Engineer: The target is an isochorismatase family protein from Filifactor alocis, and the binder is a 63-residue minibinder.

Target sequence: MKNTVLMVIDIQNAGINNRPANKEQFIENVVQLIDCARSNDLEVIHVRQNNPPGGILETGIPGWEIYHEVAPVNDEIIIDKFKCSAFLNTNLSEELQKRGTENIIMAGMRTELCVDTTCRVAFEYGYNVIIPKGCTSTFDTPLSKGEDMAKYFEDSVWNSRFAEVAPLENILNRIRA

Starting binder: SDDEDDPDYDYLRKEFIKQYAPKVIAFAKKHLGKDLTEEDLKKMSPKELKKLKIQFNDVGFIQ

In silico complex, binder last:
Amino acid sequence: MKNTVLMVIDIQNAGINNRPANKEQFIENVVQLIDCARSNDLEVIHVRQNNPPGGILETGIPGWEIYHEVAPVNDEIIIDKFKCSAFLNTNLSEELQKRGTENIIMAGMRTELCVDTTCRVAFEYGYNVIIPKGCTSTFDTPLSKGEDMAKYFEDSVWNSRFAEVAPLENILNRIRA
Amino acid sequence: SDDEDDPDYDYLRKEFIKQYAPKVIAFAKKHLGKDLTEEDLKKMSPKELKKLKIQFNDVGFIQ
């Protein structure tokens, strides 16, 4: 896949330890994406949420660190953000433009917050967003199970409107091709 | 399996309270109108604690 990056959004210790829906399968799926990207010269860009002092993701505390199974290696860049969009007050647009990026494969959490916001902003900026099924997650809330939220966004919100949503194995095969 | 046998409940009871009790107490006061103490959290049944965590996940566990 030419002109494509893998973007991994906010998979950090505090969030994972709070157990998003299908945590084990979610992490396994993202690890497969990362391994496939690294093996096929597709760059991985990490996005990391930060909070002011006292926040759950306060910069520099153990909970803020990227989860070890998906951690950056070598010269993979990290985009540090303080709001839902990975583009807002960050250097993400500049980094993507330098790379001639046209397509963004997105994974991470939370489905309905940082992933959705970043997806829609990327779409508005003209990027082709690709979201492999099972590669986002979120928490249970009073009105929705996290698994149902992820499926709703995949099937009803993103696909054919803001992103291409496709089975993980199909995306992995496209990366390998 | 039952909530009592779920390893997530035991771990979450110990680690969730240890890590987040002040934030959970503040959340409960502001959003649920409840004056909880850390001792109240420790005494909660597994079901009550899970319900409180699910409510906390919504707006108390803010990214």

Where is the site?

Analyst: It spans the target's Ala14 to Arg19, a loop around Ile56, Arg110, and another loop from Phe139 to Pro142. All structures and binding changes here are computed, not measured.

Engineer: N57I+Q63I comes first. Binder Asn57 hydrogen-bonds to the target's Asn18, Arg110 and Asp140, while binder Gln63 rests against target Leu57 and Arg110. Is binding diminished?

Analyst: Yes, sharply, in the prediction, and no reliable pose emerges. Isoleucine's side chain cannot hydrogen-bond, a plausible cost, but either mutation could be responsible.

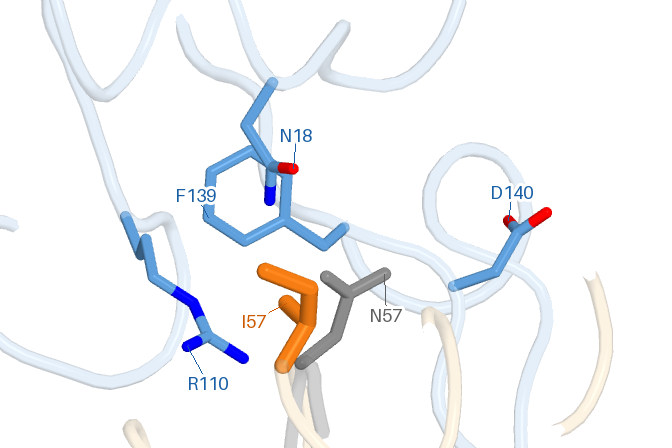
N57I overlaid on the earlier pose near target Asn18, Arg110 and Asp140, with old side chains gray, new ones orange and target residues blue. In every panel, a dashed line is a polar contact in that particular model; the discussion ignores those that don't recur across predictions.

Engineer: Binder Phe61 packs against the target's Ala14, Gly15, Asn18, Ile56 and Phe139. Does F61L enhance binding?

Analyst: No, predicted binding falls steeply, and the placement is uncertain. Leucine probably cannot span those residues as a flat ring does.

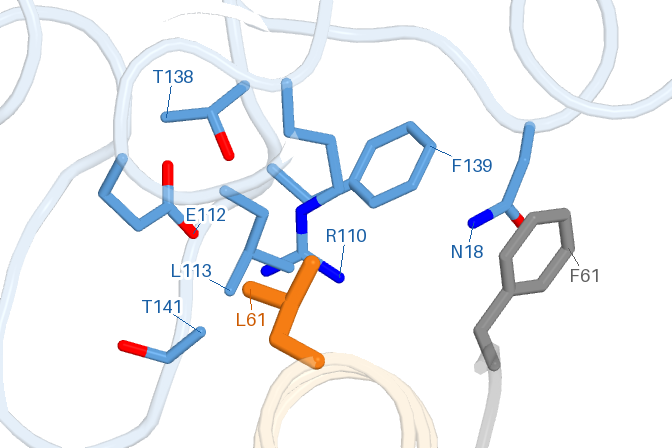
F61L overlaid on the earlier pose, near target Asn18 and Phe139.

Engineer: K23T+F61V changes that ring and binder Lys23, which bonds to target Gly54's backbone and touches target Ile56. Is it worse than the working design?

Analyst: Yes, it is predicted to be worse. Thr23 keeps the packing without the bond, Val61 only grazes target Ile56, and binder Leu12 gains contact with target Arg19. Losing the ring may matter again, though the contacts don't explain why this fares better than leucine.

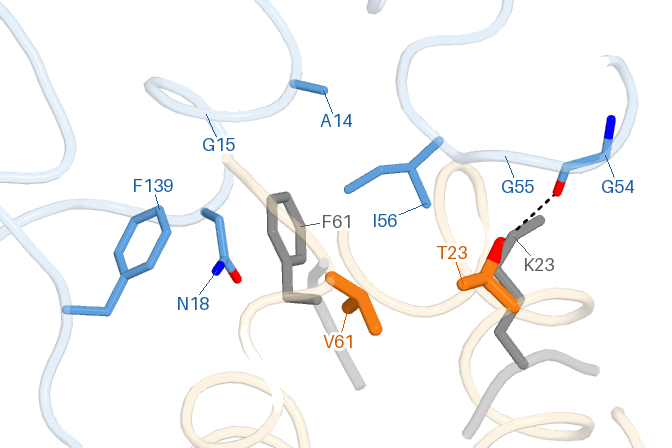
K23T+F61V near target Asn18, Gly54, Ile56 and Phe139.

Engineer: Binder Ile54 lies against target Asp140, Thr141 and Pro142, and binder Phe56 against target Ile56. Does I54M+F56L diminish binding?

Analyst: Yes, greatly, the model suggests, without settling on a pose. Both replacements are hydrophobic, so shape may matter at one or both positions.

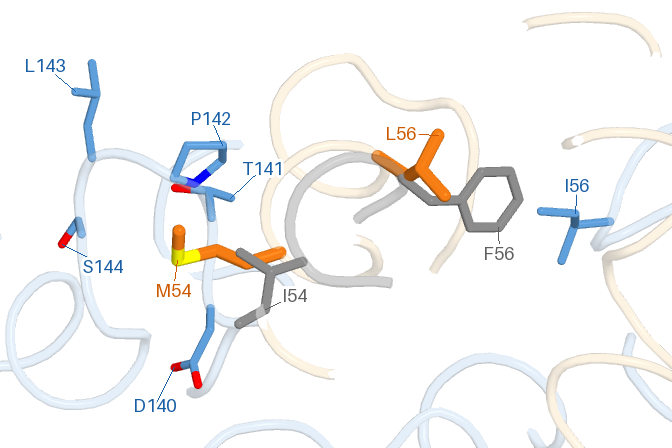
I54M+F56L overlaid on the earlier pose, near target Ile56 and Pro142.

Engineer: K53W+Q63R changes Gln63 and binder Lys53, which packs on target Asn18 and bonds to its backbone. Does binding improve?

Analyst: No, it is predicted to be much weaker, with no dependable pose. Tryptophan may lack lysine's flexible reach, though its effect isn't isolated.

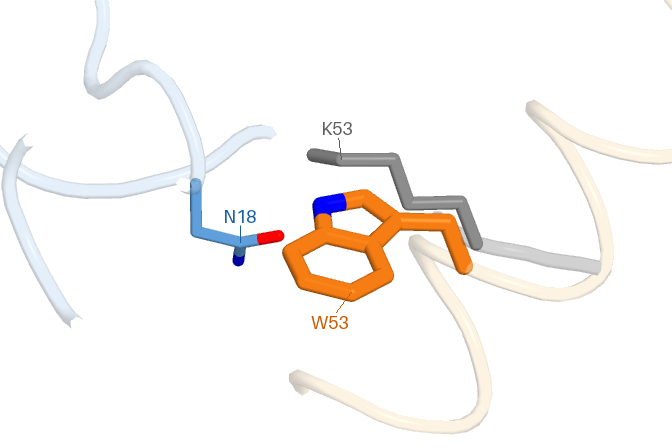
K53W overlaid on the earlier pose, beside target Asn18.

Engineer: Binder Asp58 packs against target Thr141 and Pro142, and Gln63 lies by target Arg110. Is D58M+Q63R worse than the working design?

Analyst: Yes, far worse as modelled, and its placement is unresolved. Arginine beside target Arg110 could be repelled, but methionine's extra length is also suspect.

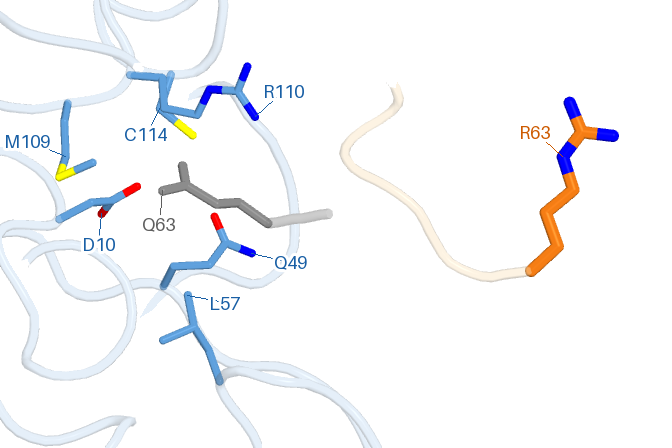
Q63R overlaid on the earlier pose, near target Leu57 and Arg110.

Engineer: Y20K+K53L replaces binder Tyr20, which brushes target Ala14 and Ile56, and Lys53, the partner of target Asn18. Is binding diminished?

Analyst: Yes, predicted binding drops heavily, with no trustworthy pose. Losing either the ring or the lysine's hydrogen bond might account for it.

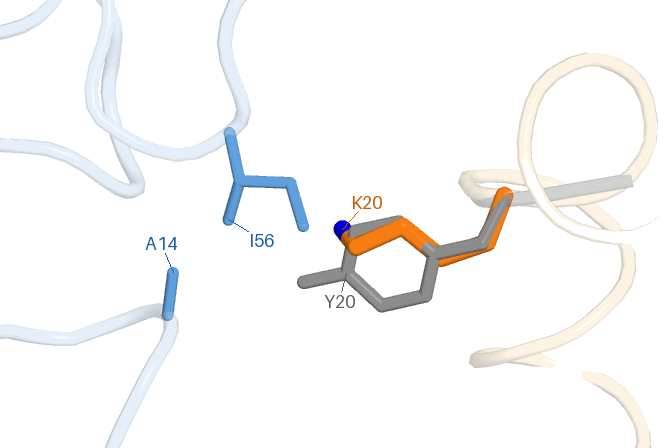
Y20K overlaid on the earlier pose, near target Ala14 and Ile56.

Engineer: Binder Gly60 only skims target Ile56. Does G60K enhance binding?

Analyst: No, it reduces predicted binding. Lys60 still skims that residue, while binder Gln63 gains backbone bonds to target Asp10 and Cys114. The contacts don't explain the decline.

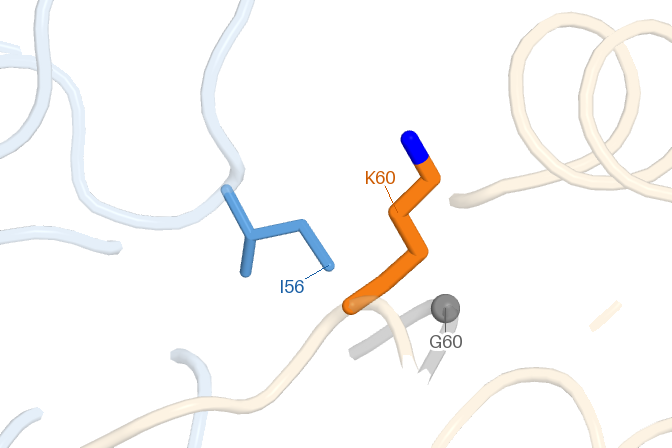
G60K beside target Ile56.

Engineer: I54N+Q63N changes the binder's contacts with the target's Pro142 loop and Arg110. Is it worse than the working design?

Analyst: Yes, much worse in the model, which cannot place it reliably. Polar asparagine may pack poorly against proline, or fall short at position 63.

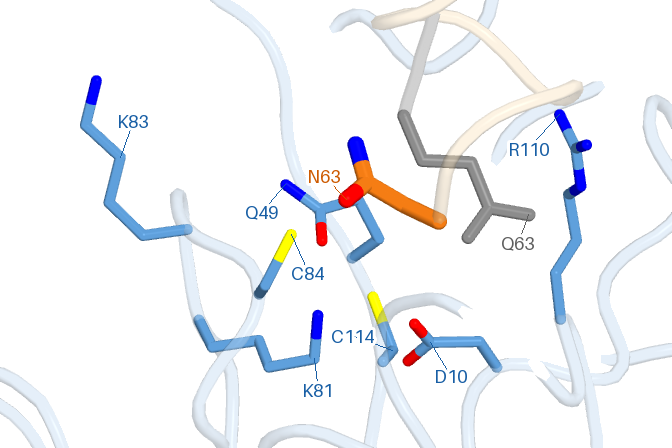
Q63N near target Asp10, Arg110 and Cys114.

Engineer: K23A removes the binder lysine that bonds to target Gly54 and touches target Ile56. Is binding diminished?

Analyst: No, predicted binding is about the same. Ala23 retains the packing, and binder Tyr20 gains a bond to target Asn18's backbone. The lysine's bond seems dispensable or replaceable. The working design keeps Lys23.

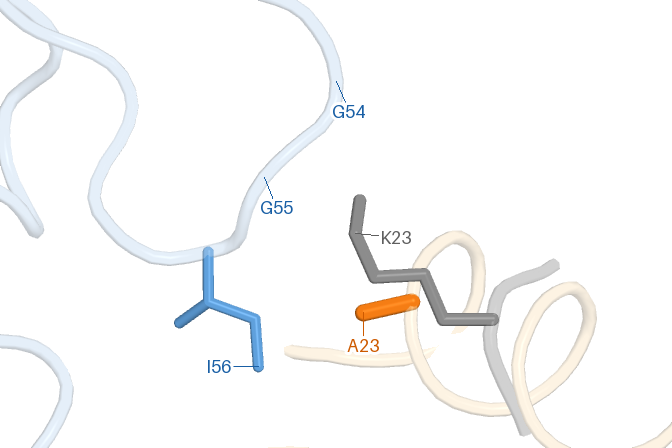
K23A near target Gly54, Gly55 and Ile56.

Engineer: Binder Asp8 forms a salt bridge with target Arg19. Does D8G enhance binding?

Analyst: No, the prediction is a large loss and an uncertain pose. Glycine removes the charge and may also loosen the first helix.

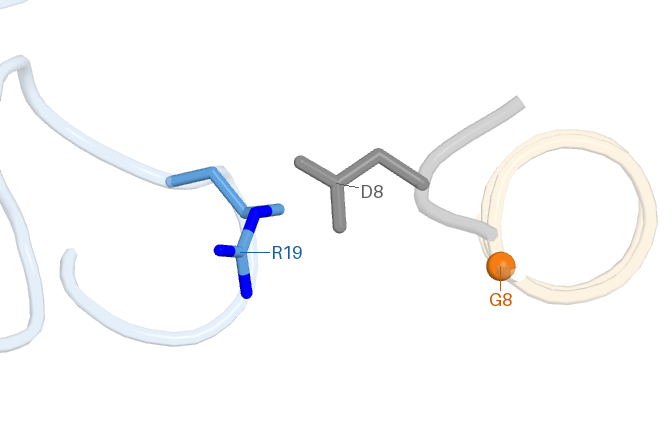
D8G overlaid on the earlier pose, beside target Arg19.

Engineer: I54V+D58T changes two binder residues resting on target Thr141 and Pro142. Is it worse than the working design?

Analyst: Yes, by a wide predicted margin, with no convincing pose. Valine's shorter reach or threonine's branching may spoil the fit.

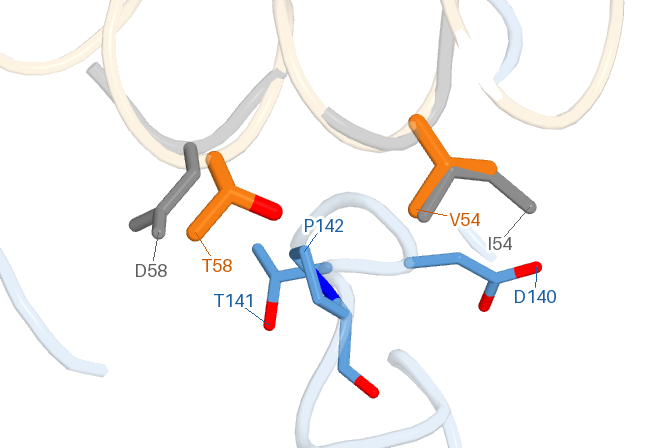
I54V+D58T overlaid on the earlier pose, near target Asp140, Thr141 and Pro142.

Engineer: Binder Phe16 lightly touches target Asn18, as Tyr20 does target Ala14 and Ile56. Does F16W+Y20F diminish binding?

Analyst: No, predicted binding is greatly enhanced, and this becomes the working design. Trp16 hydrogen-bonds to target Asn18, Phe20 packs on target Ala14, Asn17 and Asn18, and binder Gln19 gains a bond to target Asn17. Tryptophan's ring NH supplies a donor, and dropping tyrosine's hydroxyl may allow closer packing. Neither mutation can be credited alone.

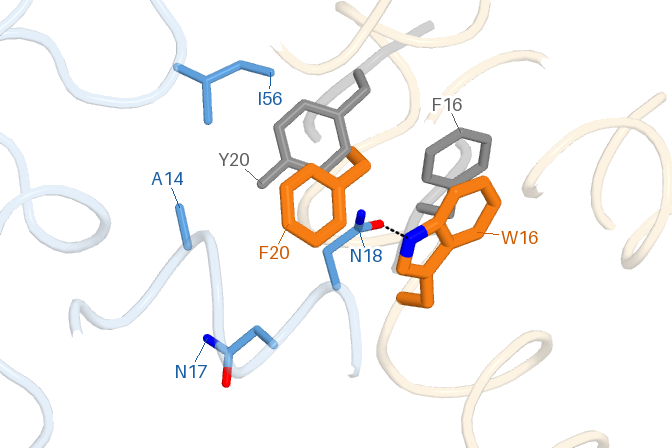
F16W+Y20F near target Ala14, Asn17 and Asn18.

Engineer: Binder Phe56 now grazes target Asn18 and Ile56, while Asn57 bonds to target Asn18 and Asp140. Does F56L+N57W enhance binding?

Analyst: No, modelled binding is far weaker and the pose is unclear. Tryptophan may be too bulky for asparagine's polar niche, and leucine could contribute.

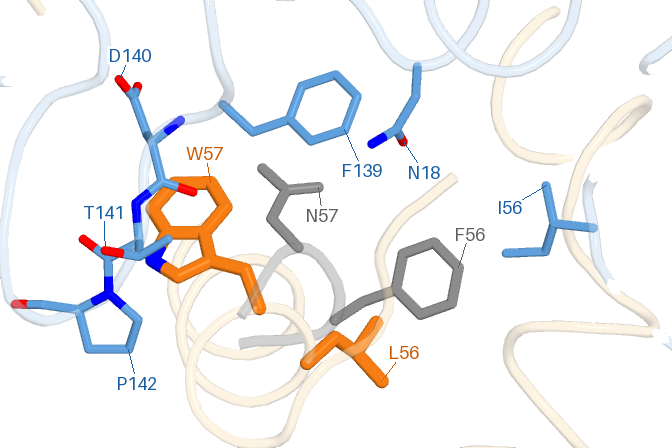
F56L+N57W overlaid on the earlier pose, near target Asn18, Ile56 and Asp140.

Engineer: F56S+Q63N shrinks that same phenylalanine and binder Gln63, now loosely touching target Arg110 and its surroundings. Is it worse than the working design?

Analyst: Yes, it is predicted to be far worse, without a credible pose. Such light contacts don't explain so large a loss.

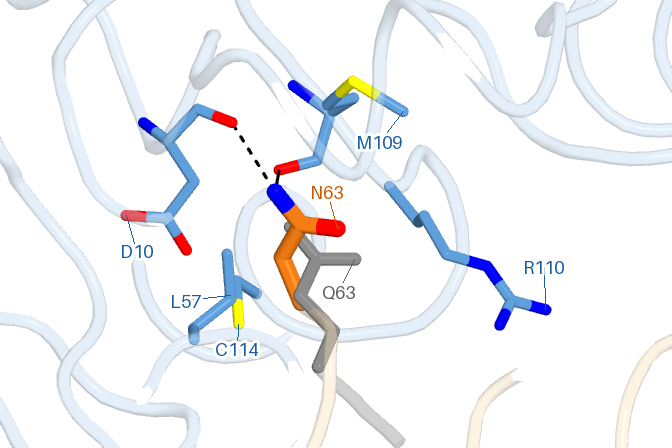
Q63N near target Asp10, Leu57 and Arg110.

Engineer: F20I+F56R replaces two binder rings, one packed on target Ala14, Asn17 and Asn18, the other grazing target Asn18 and Ile56. Is binding diminished?

Analyst: Yes, severely in the prediction, and the placement is doubtful. Aromatic packing may be needed at either position.

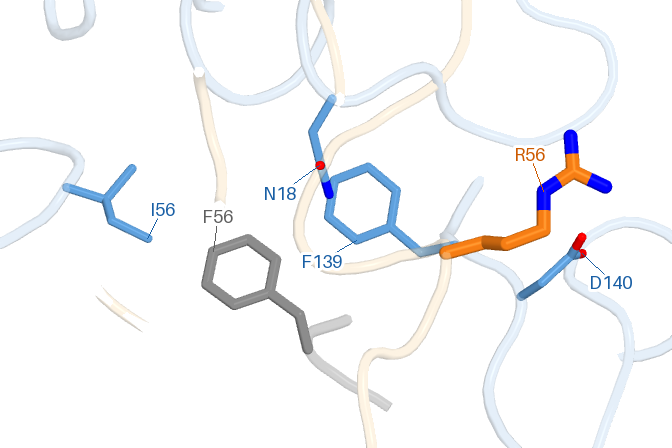
F56R overlaid on the earlier pose, near target Asn18 and Ile56.

Engineer: Binder Gln19 packs on target Asn17 and hydrogen-bonds to it. Does Q19E enhance binding?

Analyst: Yes, it enhances predicted binding and joins the working design. Glu19 keeps both contacts, and binder Tyr11 gains a bond to target Asn18's backbone. A carboxylate may accept the bond from target Asn17 more strongly.

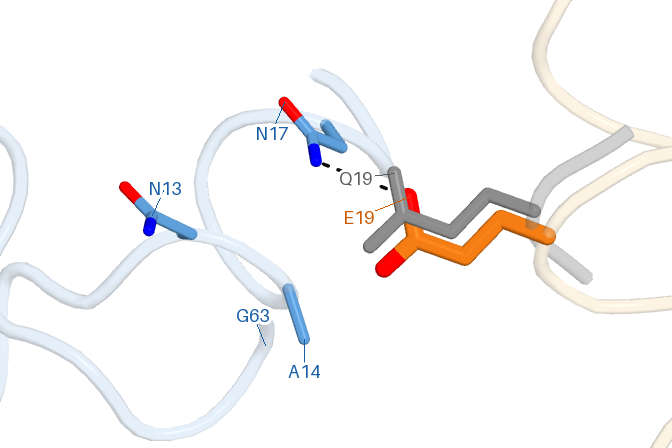
Q19E near target Ala14 and Asn17.

Engineer: Binder Arg13 has no lasting target contact, while Asn57 bonds to target Asn18, Arg110 and Asp140. Is R13K+N57T worse than the working design?

Analyst: Yes, far worse as computed. Lys13 likewise makes no steady contact. Thr57 still engages target Asn18 and Phe139 but loses the bonds to target Arg110 and Asp140, and binder Asp58 loses contact with target Thr141. That suggests asparagine's amide matters, although R13K isn't ruled out.

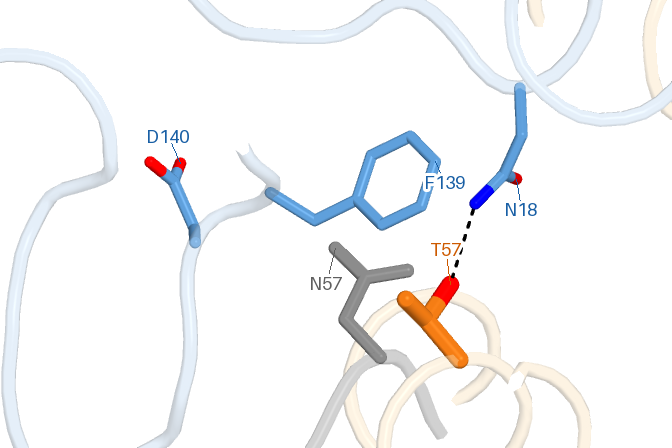
N57T near target Asn18, Phe139 and Asp140.

Engineer: Which design is best overall?

Analyst: The one carrying F16W+Y20F+Q19E, with a confidently modelled interface and far better predicted binding than the start.

Final binder: SDDEDDPDYDYLRKEWIKEFAPKVIAFAKKHLGKDLTEEDLKKMSPKELKKLKIQFNDVGFIQ

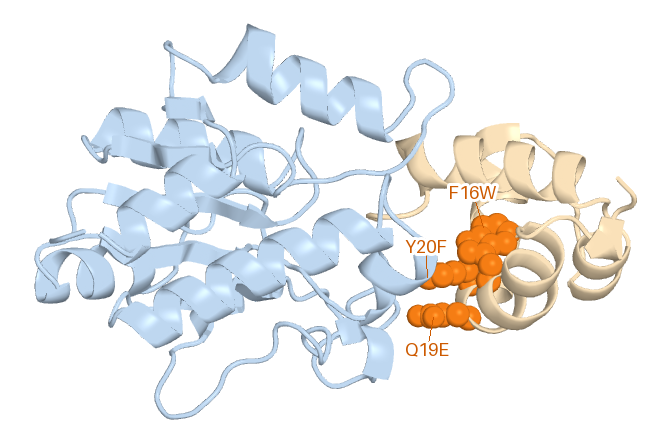
The final complex, with the target pale blue, the binder pale orange and changed side chains as orange spheres.

Engineer: What does this target want from a binder?

Analyst: The predictions favor surrounding target Asn17 and Asn18 with rings and hydrogen-bonding groups: binder Tyr11, Trp16, Glu19, Phe20 and Lys53. They also favor binder Asn57 bridging target Asn18, Arg110 and Asp140, and aromatic Phe61 reaching target Ile56 and Phe139.

Keeping binder Ile54 and Asp58 against the target's Pro142 loop, along with Phe56 and Gln63, looks prudent, though those change only in pairs. Position 23 tolerates alanine in the starting design. The predictions disfavor lysine at 60, glycine at 8, smaller aliphatic side chains at 61 and, less certainly, any replacement of Asn57.